Designing a nanobody against small ubiquitin-related modifier 3-like

The target was small ubiquitin-related modifier 3-like: MSEDKPKEGVKTENDHINLKVAGQDGSVVQFKIKRHTPLSKLMKAYCERQGLSIRQIRFRFDGQPINETDTPAQLEMEDEDTIDVFQQQTGGSC

The starting nanobody, numbered sequentially along the chain: EVQLVESGGGVVQPGGSLRLSCAASGFKSNRGLMYWYRQAAGIERELIASIYSSGLARYADSVKGRFTISRDNSENTMYLQMNSLRAEDTGLYYCVKQQRLRISSTRRELEDHWGQGTLVTVSS

In silico complex, binder last:
């Protein structure tokens, strides 16, 4: 299966993990992502769902910033791990 | 009883090279993020390089292109190859390894363990 669509009902085992994205307000949004897919896709999907710009927030995992090209496999993420979201202080750039 | 033992520090002339090693023992896992920090006299500690067990490495701008971090997960050992050394690279170099305290939790607690440091002196 070369496509990411579950059109045929084929299970995707050990290729995906479930990740939680936790906001400072206590909200949690869950995403399913392939272990080798750049986390930028998750970050963009989160921003779209929440009505936020990616430049307004930061994503962190295990206390470290997440870069756009990082993957769950590279950061050693496991199923049900949590990504934390913080507000970026864009108004205080000076 | 975790331990981090740095080695390979010494005195070297500008433009020279050194290779630092850090042997980790007593950790529950050979995974986890490892770092090199350095501290010059009178200056706060500076994160200079980090590496995940996957091999993903990150560097401070001050050392990019001159330093290379690597690790051997089977030996739980990290290395720092330092080339083109400059006087401003003088300092105490610390090995640091992250340990996760809650492996099965969605909210992990992290603990950084520090070595005692190895001294690097770059002088003409």
């Amino acid at each position: 299966m070369s496509e990411d669509k579950p059109k045929e009902g084929v299970k995707t085992e050990n290729d995906h993990i479930n990740l939680k994205v936790a906001g400072q307000d206590g909200s949690v949004v869950q995403f399913k992502i392939k272990r080798h897919t750049p986390l930028s896709k998750l970050m963009k999907a989160y921003c779209e769902r929440q009505g936020l710009s990616i430049r307004q927030i930061r994503f962190r995992f295990d206390g470290q910033p997440i870069n756009e090209t990082d993957t769950p496999a590279q950061l050693e993420m496991e199923d049900e791990d949590t990504i934390d979201v913080f507000q970026q202080q864009t108004g205080g750039s000076c | 009883e975790v331990q981090l033992v740095e080695s390979g520090g010494g005195v070297v002339q500008p433009g020279g090279s050194l290779r630092l090693s850090c042997a980790a023992s007593g950790f529950k896992s050979n995974r986890g993020l490892m770092y090199w920090y350095r501290q010059a006299a009178g200056i706060e500690r500076e994160l200079i390089a980090s590496i995940y067990s996957s091999g993903l490495a990150r560097y401070a701008d001050s050392v990019k292109g001159r330093f290379t971090i690597s690790r051997d997960n089977s030996e739980n050992t990290m290395y720092l190859q330092m080339n083109s050394l400059r006087a401003e690279d003088t300092g105490l170099y610390y090995c640091v390894k992250q340990q996760r305290l809650r492996i099965s939790s969605t909210r992990r607690e992290l603990e950084d363990h520090w070595g005692q440091g190895t001294l690097v002196t770059v002088s003409s």

Nothing was tested at the bench, so all structures and binding effects here are computed predictions.

1. R58K+R107Q+R108F ranked lower than the starting design. All three binder arginines had formed salt bridges to the target: Arg58 with Asp70, Arg107 with Asp84, and Arg108 with Asp62 and Asp81. The variant could not be placed reliably, perhaps because two positive charges facing acidic residues were gone.

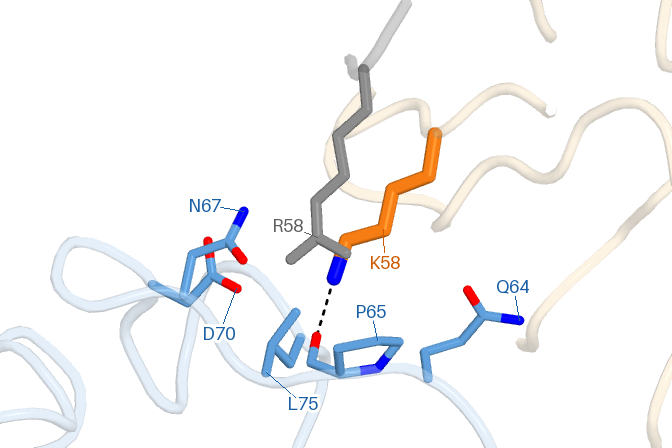
R58K near target Pro65 and Asp70, with the old side chain gray, the new one orange and target residues blue. These views use one predicted model apiece and draw its polar contacts as dashes; the text follows the consensus of the predictions, so the two can differ.

2. R31K+L33R+Q98G was expected to hurt binding. In the binder, Arg31 had grazed target Glu76, Leu33 had rested against target Gln64, and Gln98 had hydrogen-bonded to the backbone of target Asp62. No dependable pose emerged despite the extra positive charge, which suggested that charge alone was not enough.

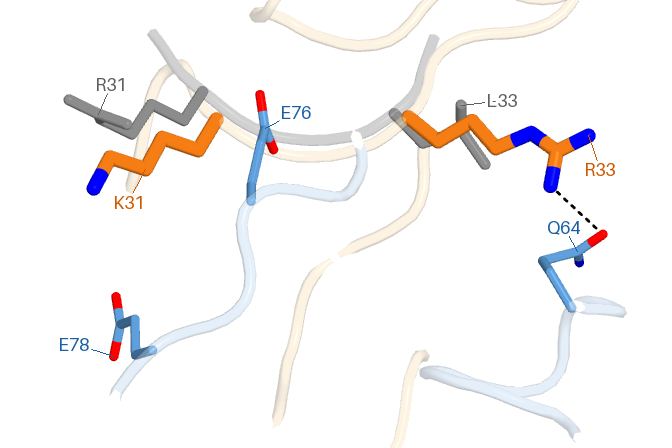
L33R and R31K beside target Gln64, Glu76 and Glu78.

3. L56N+R100K+R108H gave a predicted loss. Binder Leu56 had made only light contact, but Arg100 and Arg108 had both paired with target Asp62. The shorter lysine and mostly neutral histidine may have been poor stand-ins, although the new geometry was too uncertain to tell.

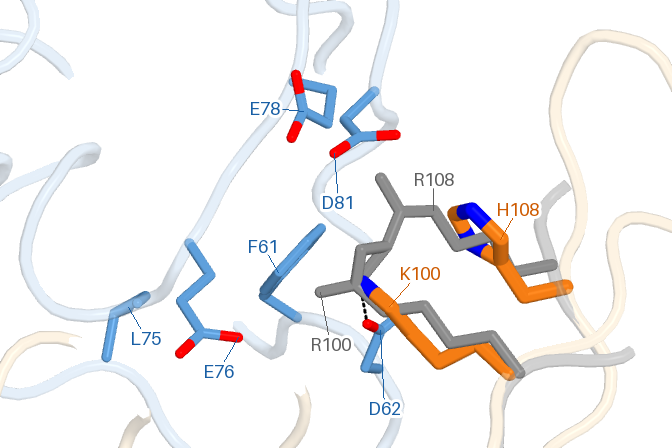
R100K and R108H near target Asp62, Glu76 and Asp81.

4. R31H+R58I was predicted to diminish binding. Binder Arg58 had reached both Asp70 and the Pro65 backbone on the target, polar contacts that an isoleucine side chain cannot make. That plausibly mattered more than binder Arg31's faint contact, but there was no trustworthy pose to check.

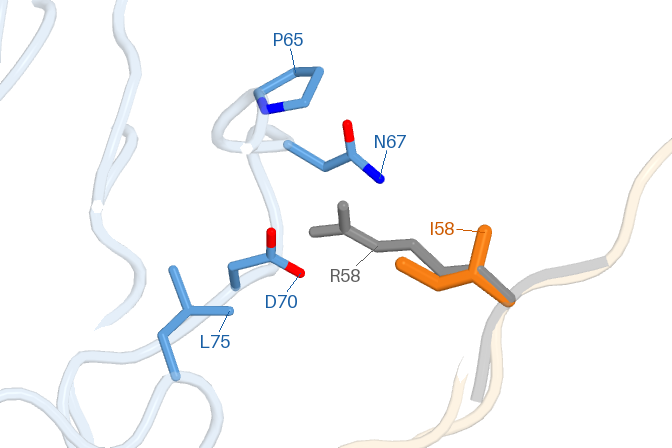
R58I laid onto the earlier design's pose, near target Pro65 and Asp70.

5. Y52V+T106D ranked lower. Binder Tyr52 had leaned on target Leu75, and the backbone of binder Thr106 had hydrogen-bonded to target Thr82. The variant's placement was unresolved, but valine may have left a gap, and aspartate may have been repelled by nearby target acids.

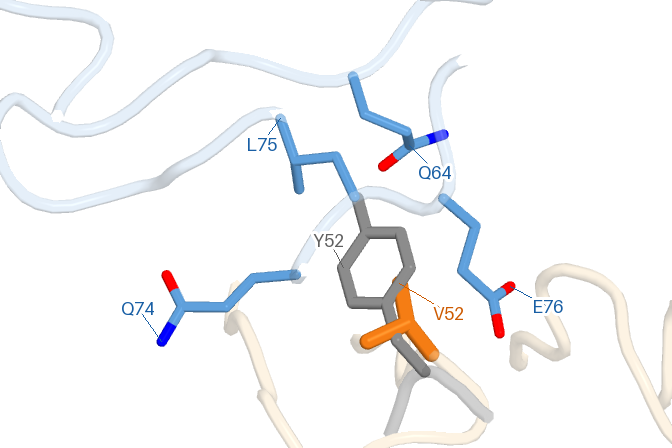
Y52V beside target Gln64 and Leu75.

6. G32A+S54Y+R58G was expected to hurt, so the starting sequence remained the best design so far. The three original residues had hydrogen-bonded to target Glu76, Gln74 and Pro65, respectively. No clear binding mode was found, and either crowding by tyrosine or the missing arginine could have been responsible.

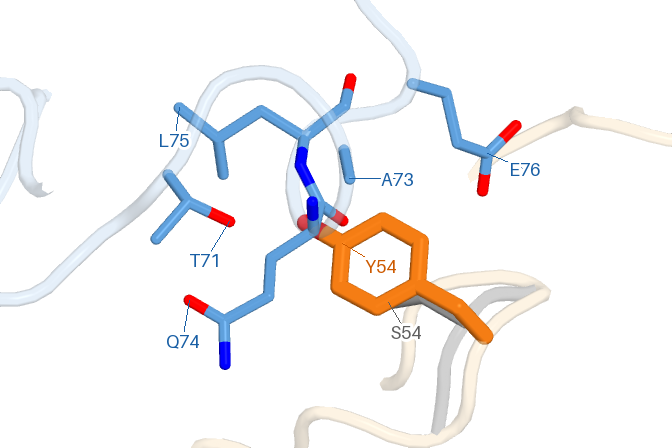
S54Y superimposed on the earlier design's pose, by target Gln74 and Glu76.

7. Y52W+T106G brought a predicted gain, and both substitutions were carried forward. Where tyrosine had packed against target Leu75 alone, binder Trp52 also covered target Gln64 and Glu76. Binder Gly106 kept the backbone hydrogen bond to target Thr82, which needs no side chain, and binder Arg100 picked up contact with target Phe61. The broader tryptophan ring was a plausible cause, but this step did not separate it from the glycine.

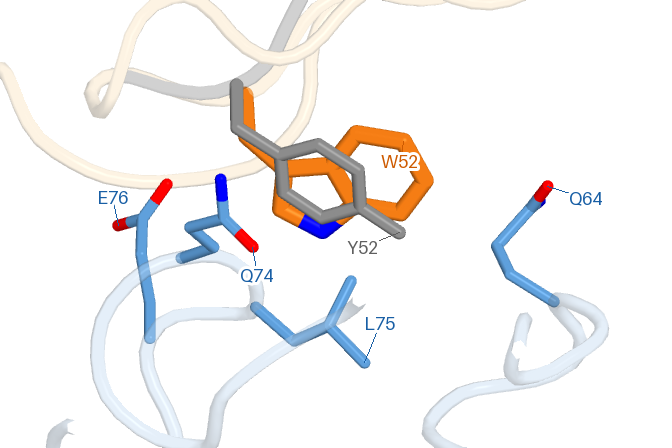
Y52W with target Gln64, Leu75 and Glu76.

8. K28T+L56T ranked lower than the step 7 design. Binder position 28 had no lasting target contact with either side chain. Binder Leu56 had been packed against target Gln74, whereas the smaller threonine only skimmed Asp70, Gln74 and Leu75 on the target. Binder Trp52 gained a hydrogen bond to the target Leu75 backbone, but binder Arg100 lost its packing with target Glu76. Looser packing may have outweighed the new bond.

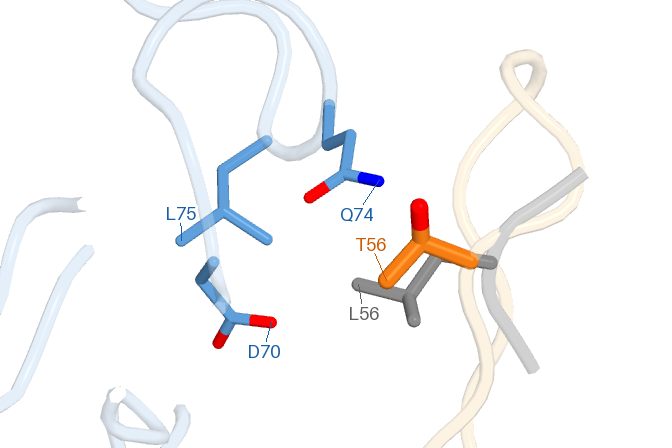
L56T near target Asp70, Gln74 and Leu75.

9. G106S+R107Y+L110K produced a large predicted loss. Tyrosine could not reproduce binder Arg107's salt bridge to target Asp84, and lysine replaced a leucine that had lain against target Asp62. Serine might also have restricted the loop beside target Thr82. With no reliable model of the complex, these explanations stayed tentative.

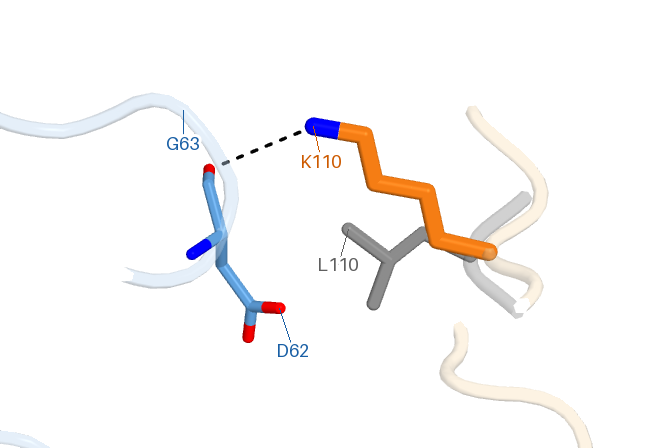
L110K beside target Asp62 and Gly63.

10. Y35H+R100L+I103K was predicted to boost binding greatly and became the best design so far. Binder Ile103 had only brushed target Asp79 and Glu80, while Lys103 formed salt bridges with target Glu78 and Asp81. Binder Leu100 gave up all of the arginine's steady contacts, including its bridge to target Asp62, and binder position 35 stayed marginal near target Gln64. Elsewhere in the binder, Arg108 gained a bridge to target Asp62, Gly106 paired backbone to backbone with target Thr82, and a backbone hydrogen bond to target Glu76 passed from Gly32 to Ser54. Putting a positive charge beside an acidic loop probably helped, though no substitution was tested alone.

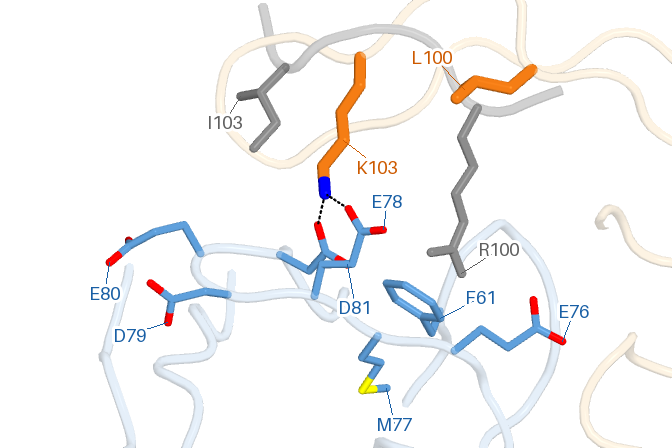
R100L and I103K near target Phe61, Glu78 and Asp81.

11. S54M+R108H+L110Y was a predicted loss against the step 10 design. Binder Met54 kept its backbone bond to target Glu76 and packed there, but lost serine's contacts with target Gln74. Binder His108 hydrogen-bonded to target Asp62, yet lacked arginine's salt bridges to target Asp62, Glu78 and Asp81. Binder Tyr110 sat against target Asp62 as leucine had, while binder Arg31 traded its bridge to target Glu76 for a hydrogen bond to that residue's backbone. Reduced charge pairing seemed the likeliest cost.

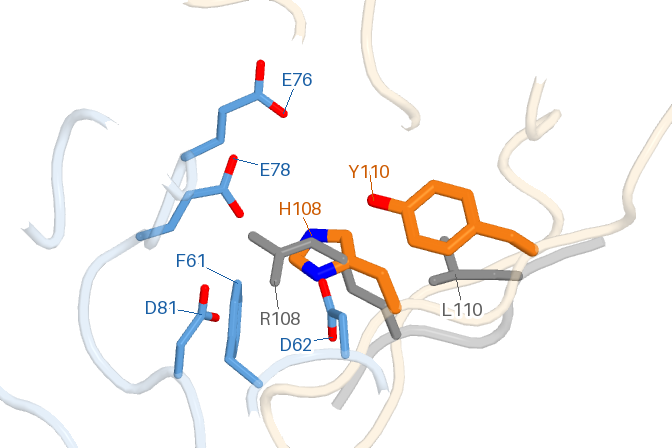
R108H and L110Y with target Asp62, Glu78 and Asp81.

12. R58Y+K103N ranked far lower. It removed the binder charges that had met target Asp70 at one site and target Glu78 and Asp81 at another. Losing both anchors might explain why no convincing pose remained.

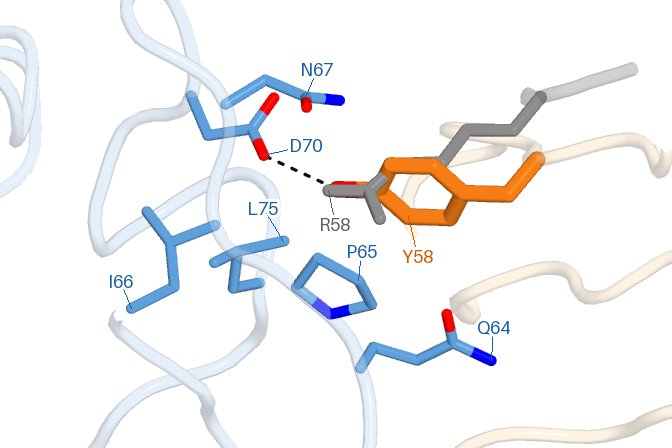
R58Y near target Pro65, Asn67 and Asp70.

13. L33F+S54F+R58L was expected to hurt badly. The phenylalanines added bulk where binder Leu33 and Ser54 had met target Gln64 and Gln74, and leucine offered target Asp70 no charge. The new contacts could not be determined, but greasy side chains probably suited these polar partners poorly.

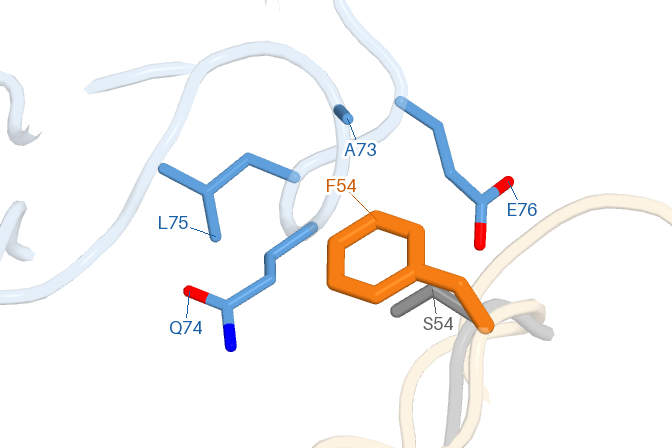
S54F overlaid on the earlier design's pose, beside target Gln74 and Glu76.

14. R58Y+K103E+S105E led to a steep predicted loss. Besides removing binder Arg58, it reversed the charge facing target Glu78 and Asp81 and added an acid where serine had lightly touched target Lys20 and Thr82. Repulsion was a reasonable guess, although the docking was uncertain.

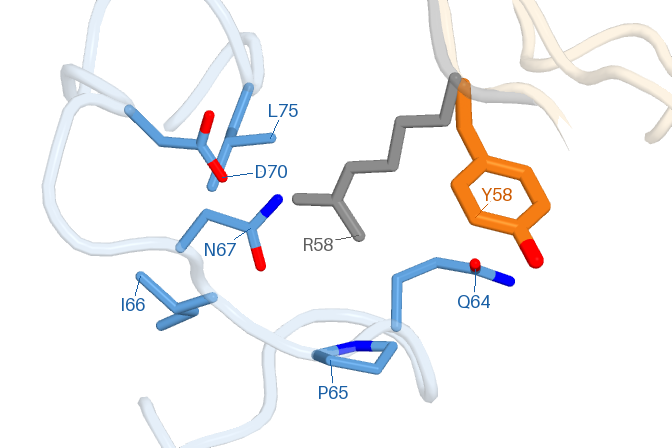
R58Y placed on the earlier design's pose, near target Pro65 and Asp70.

15. R58F+R108Y was predicted to diminish binding sharply. The two binder arginines had together bridged target Asp70, Asp62, Glu78 and Asp81. Aromatic rings supply size without charge, which may be why the variant had no well-defined position on the target.

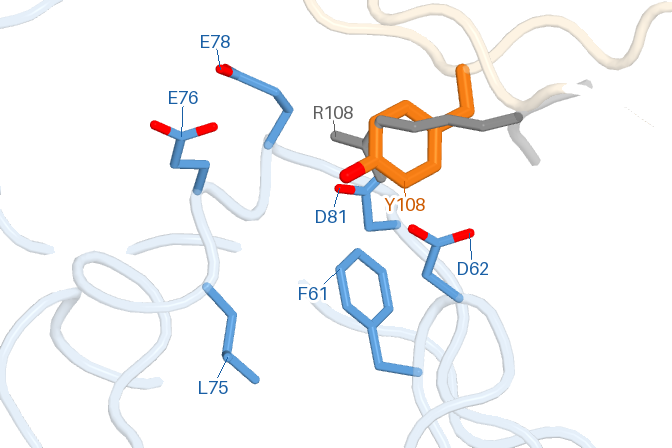
R108Y beside target Asp62, Glu78 and Asp81.

16. R31T+S53R+R58Q ranked much lower. Binder Arg31 and Ser53 had held target Glu76 through a salt bridge and hydrogen bonds. An arginine at position 53 may have been too large for that spot, and glutamine could not form a salt bridge to target Asp70. The modelled complex was too doubtful to distinguish these effects.

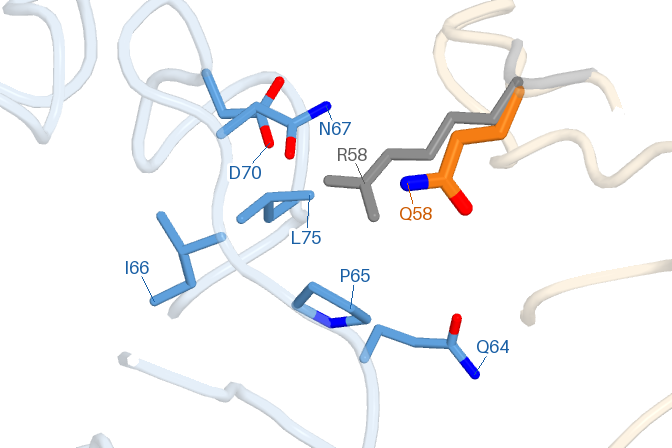
R58Q laid over the earlier design's pose, by target Pro65 and Asp70.

17. R31K+R58Y+G106T gave a large predicted loss. Lysine preserved the charge that had faced target Glu76, but tyrosine removed the one facing target Asp70. Threonine restored the starting residue where binder Gly106 had paired with the target Thr82 backbone. No secure pose was obtained, so the contacts could not settle the cause.

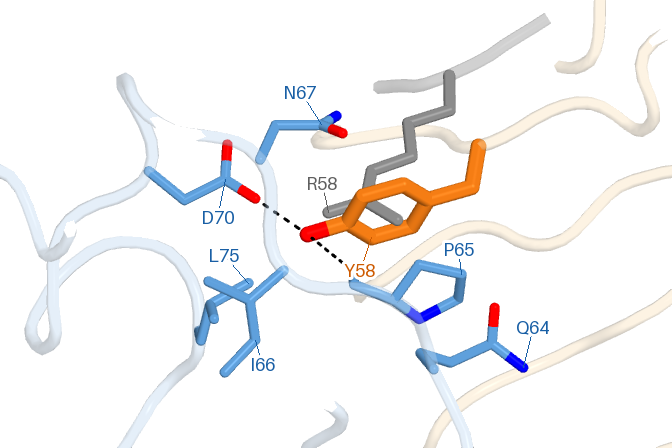
R58Y with target Gln64, Pro65 and Asp70.

The overall best was the step 10 design, which carried Y35H+Y52W+R100L+I103K+T106G. It ranked far higher than the start and had a confidently predicted interface.

Its sequence: EVQLVESGGGVVQPGGSLRLSCAASGFKSNRGLMHWYRQAAGIERELIASIWSSGLARYADSVKGRFTISRDNSENTMYLQMNSLRAEDTGLYYCVKQQLLRKSSGRRELEDHWGQGTLVTVSS

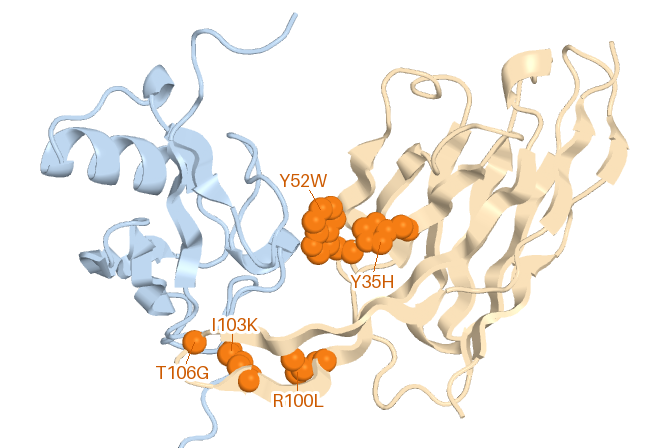
The whole final complex, with the target pale blue, the binder pale orange and side chains that differ from the start as orange spheres.

The predictions favored positive side chains positioned to meet particular target acids. Binder Arg31 paired with target Glu76, and binder Arg58 with target Asp70. In the binder's CDR3 loop, Lys103 met target Glu78 and Asp81, Arg107 met target Asp84, and Arg108 met target Asp62, Glu78 and Asp81. Not every arginine was needed, since the best design did without Arg100.

Around those charges, the models favored a broad aromatic at binder position 52, over target Gln64 and Leu75, and retained leucines at 33, 56 and 110 for packing. Small binder residues served where backbone hydrogen bonds formed: Ser53 and Ser54 at target Glu76, and Gly106 at target Thr82.

The predictions argued against replacing binder Arg58 or Arg108, adding acids to CDR3, shrinking position 52 or putting bulk at 53 and 54. Because every step combined substitutions, each of these preferences is an inference from the overall pattern.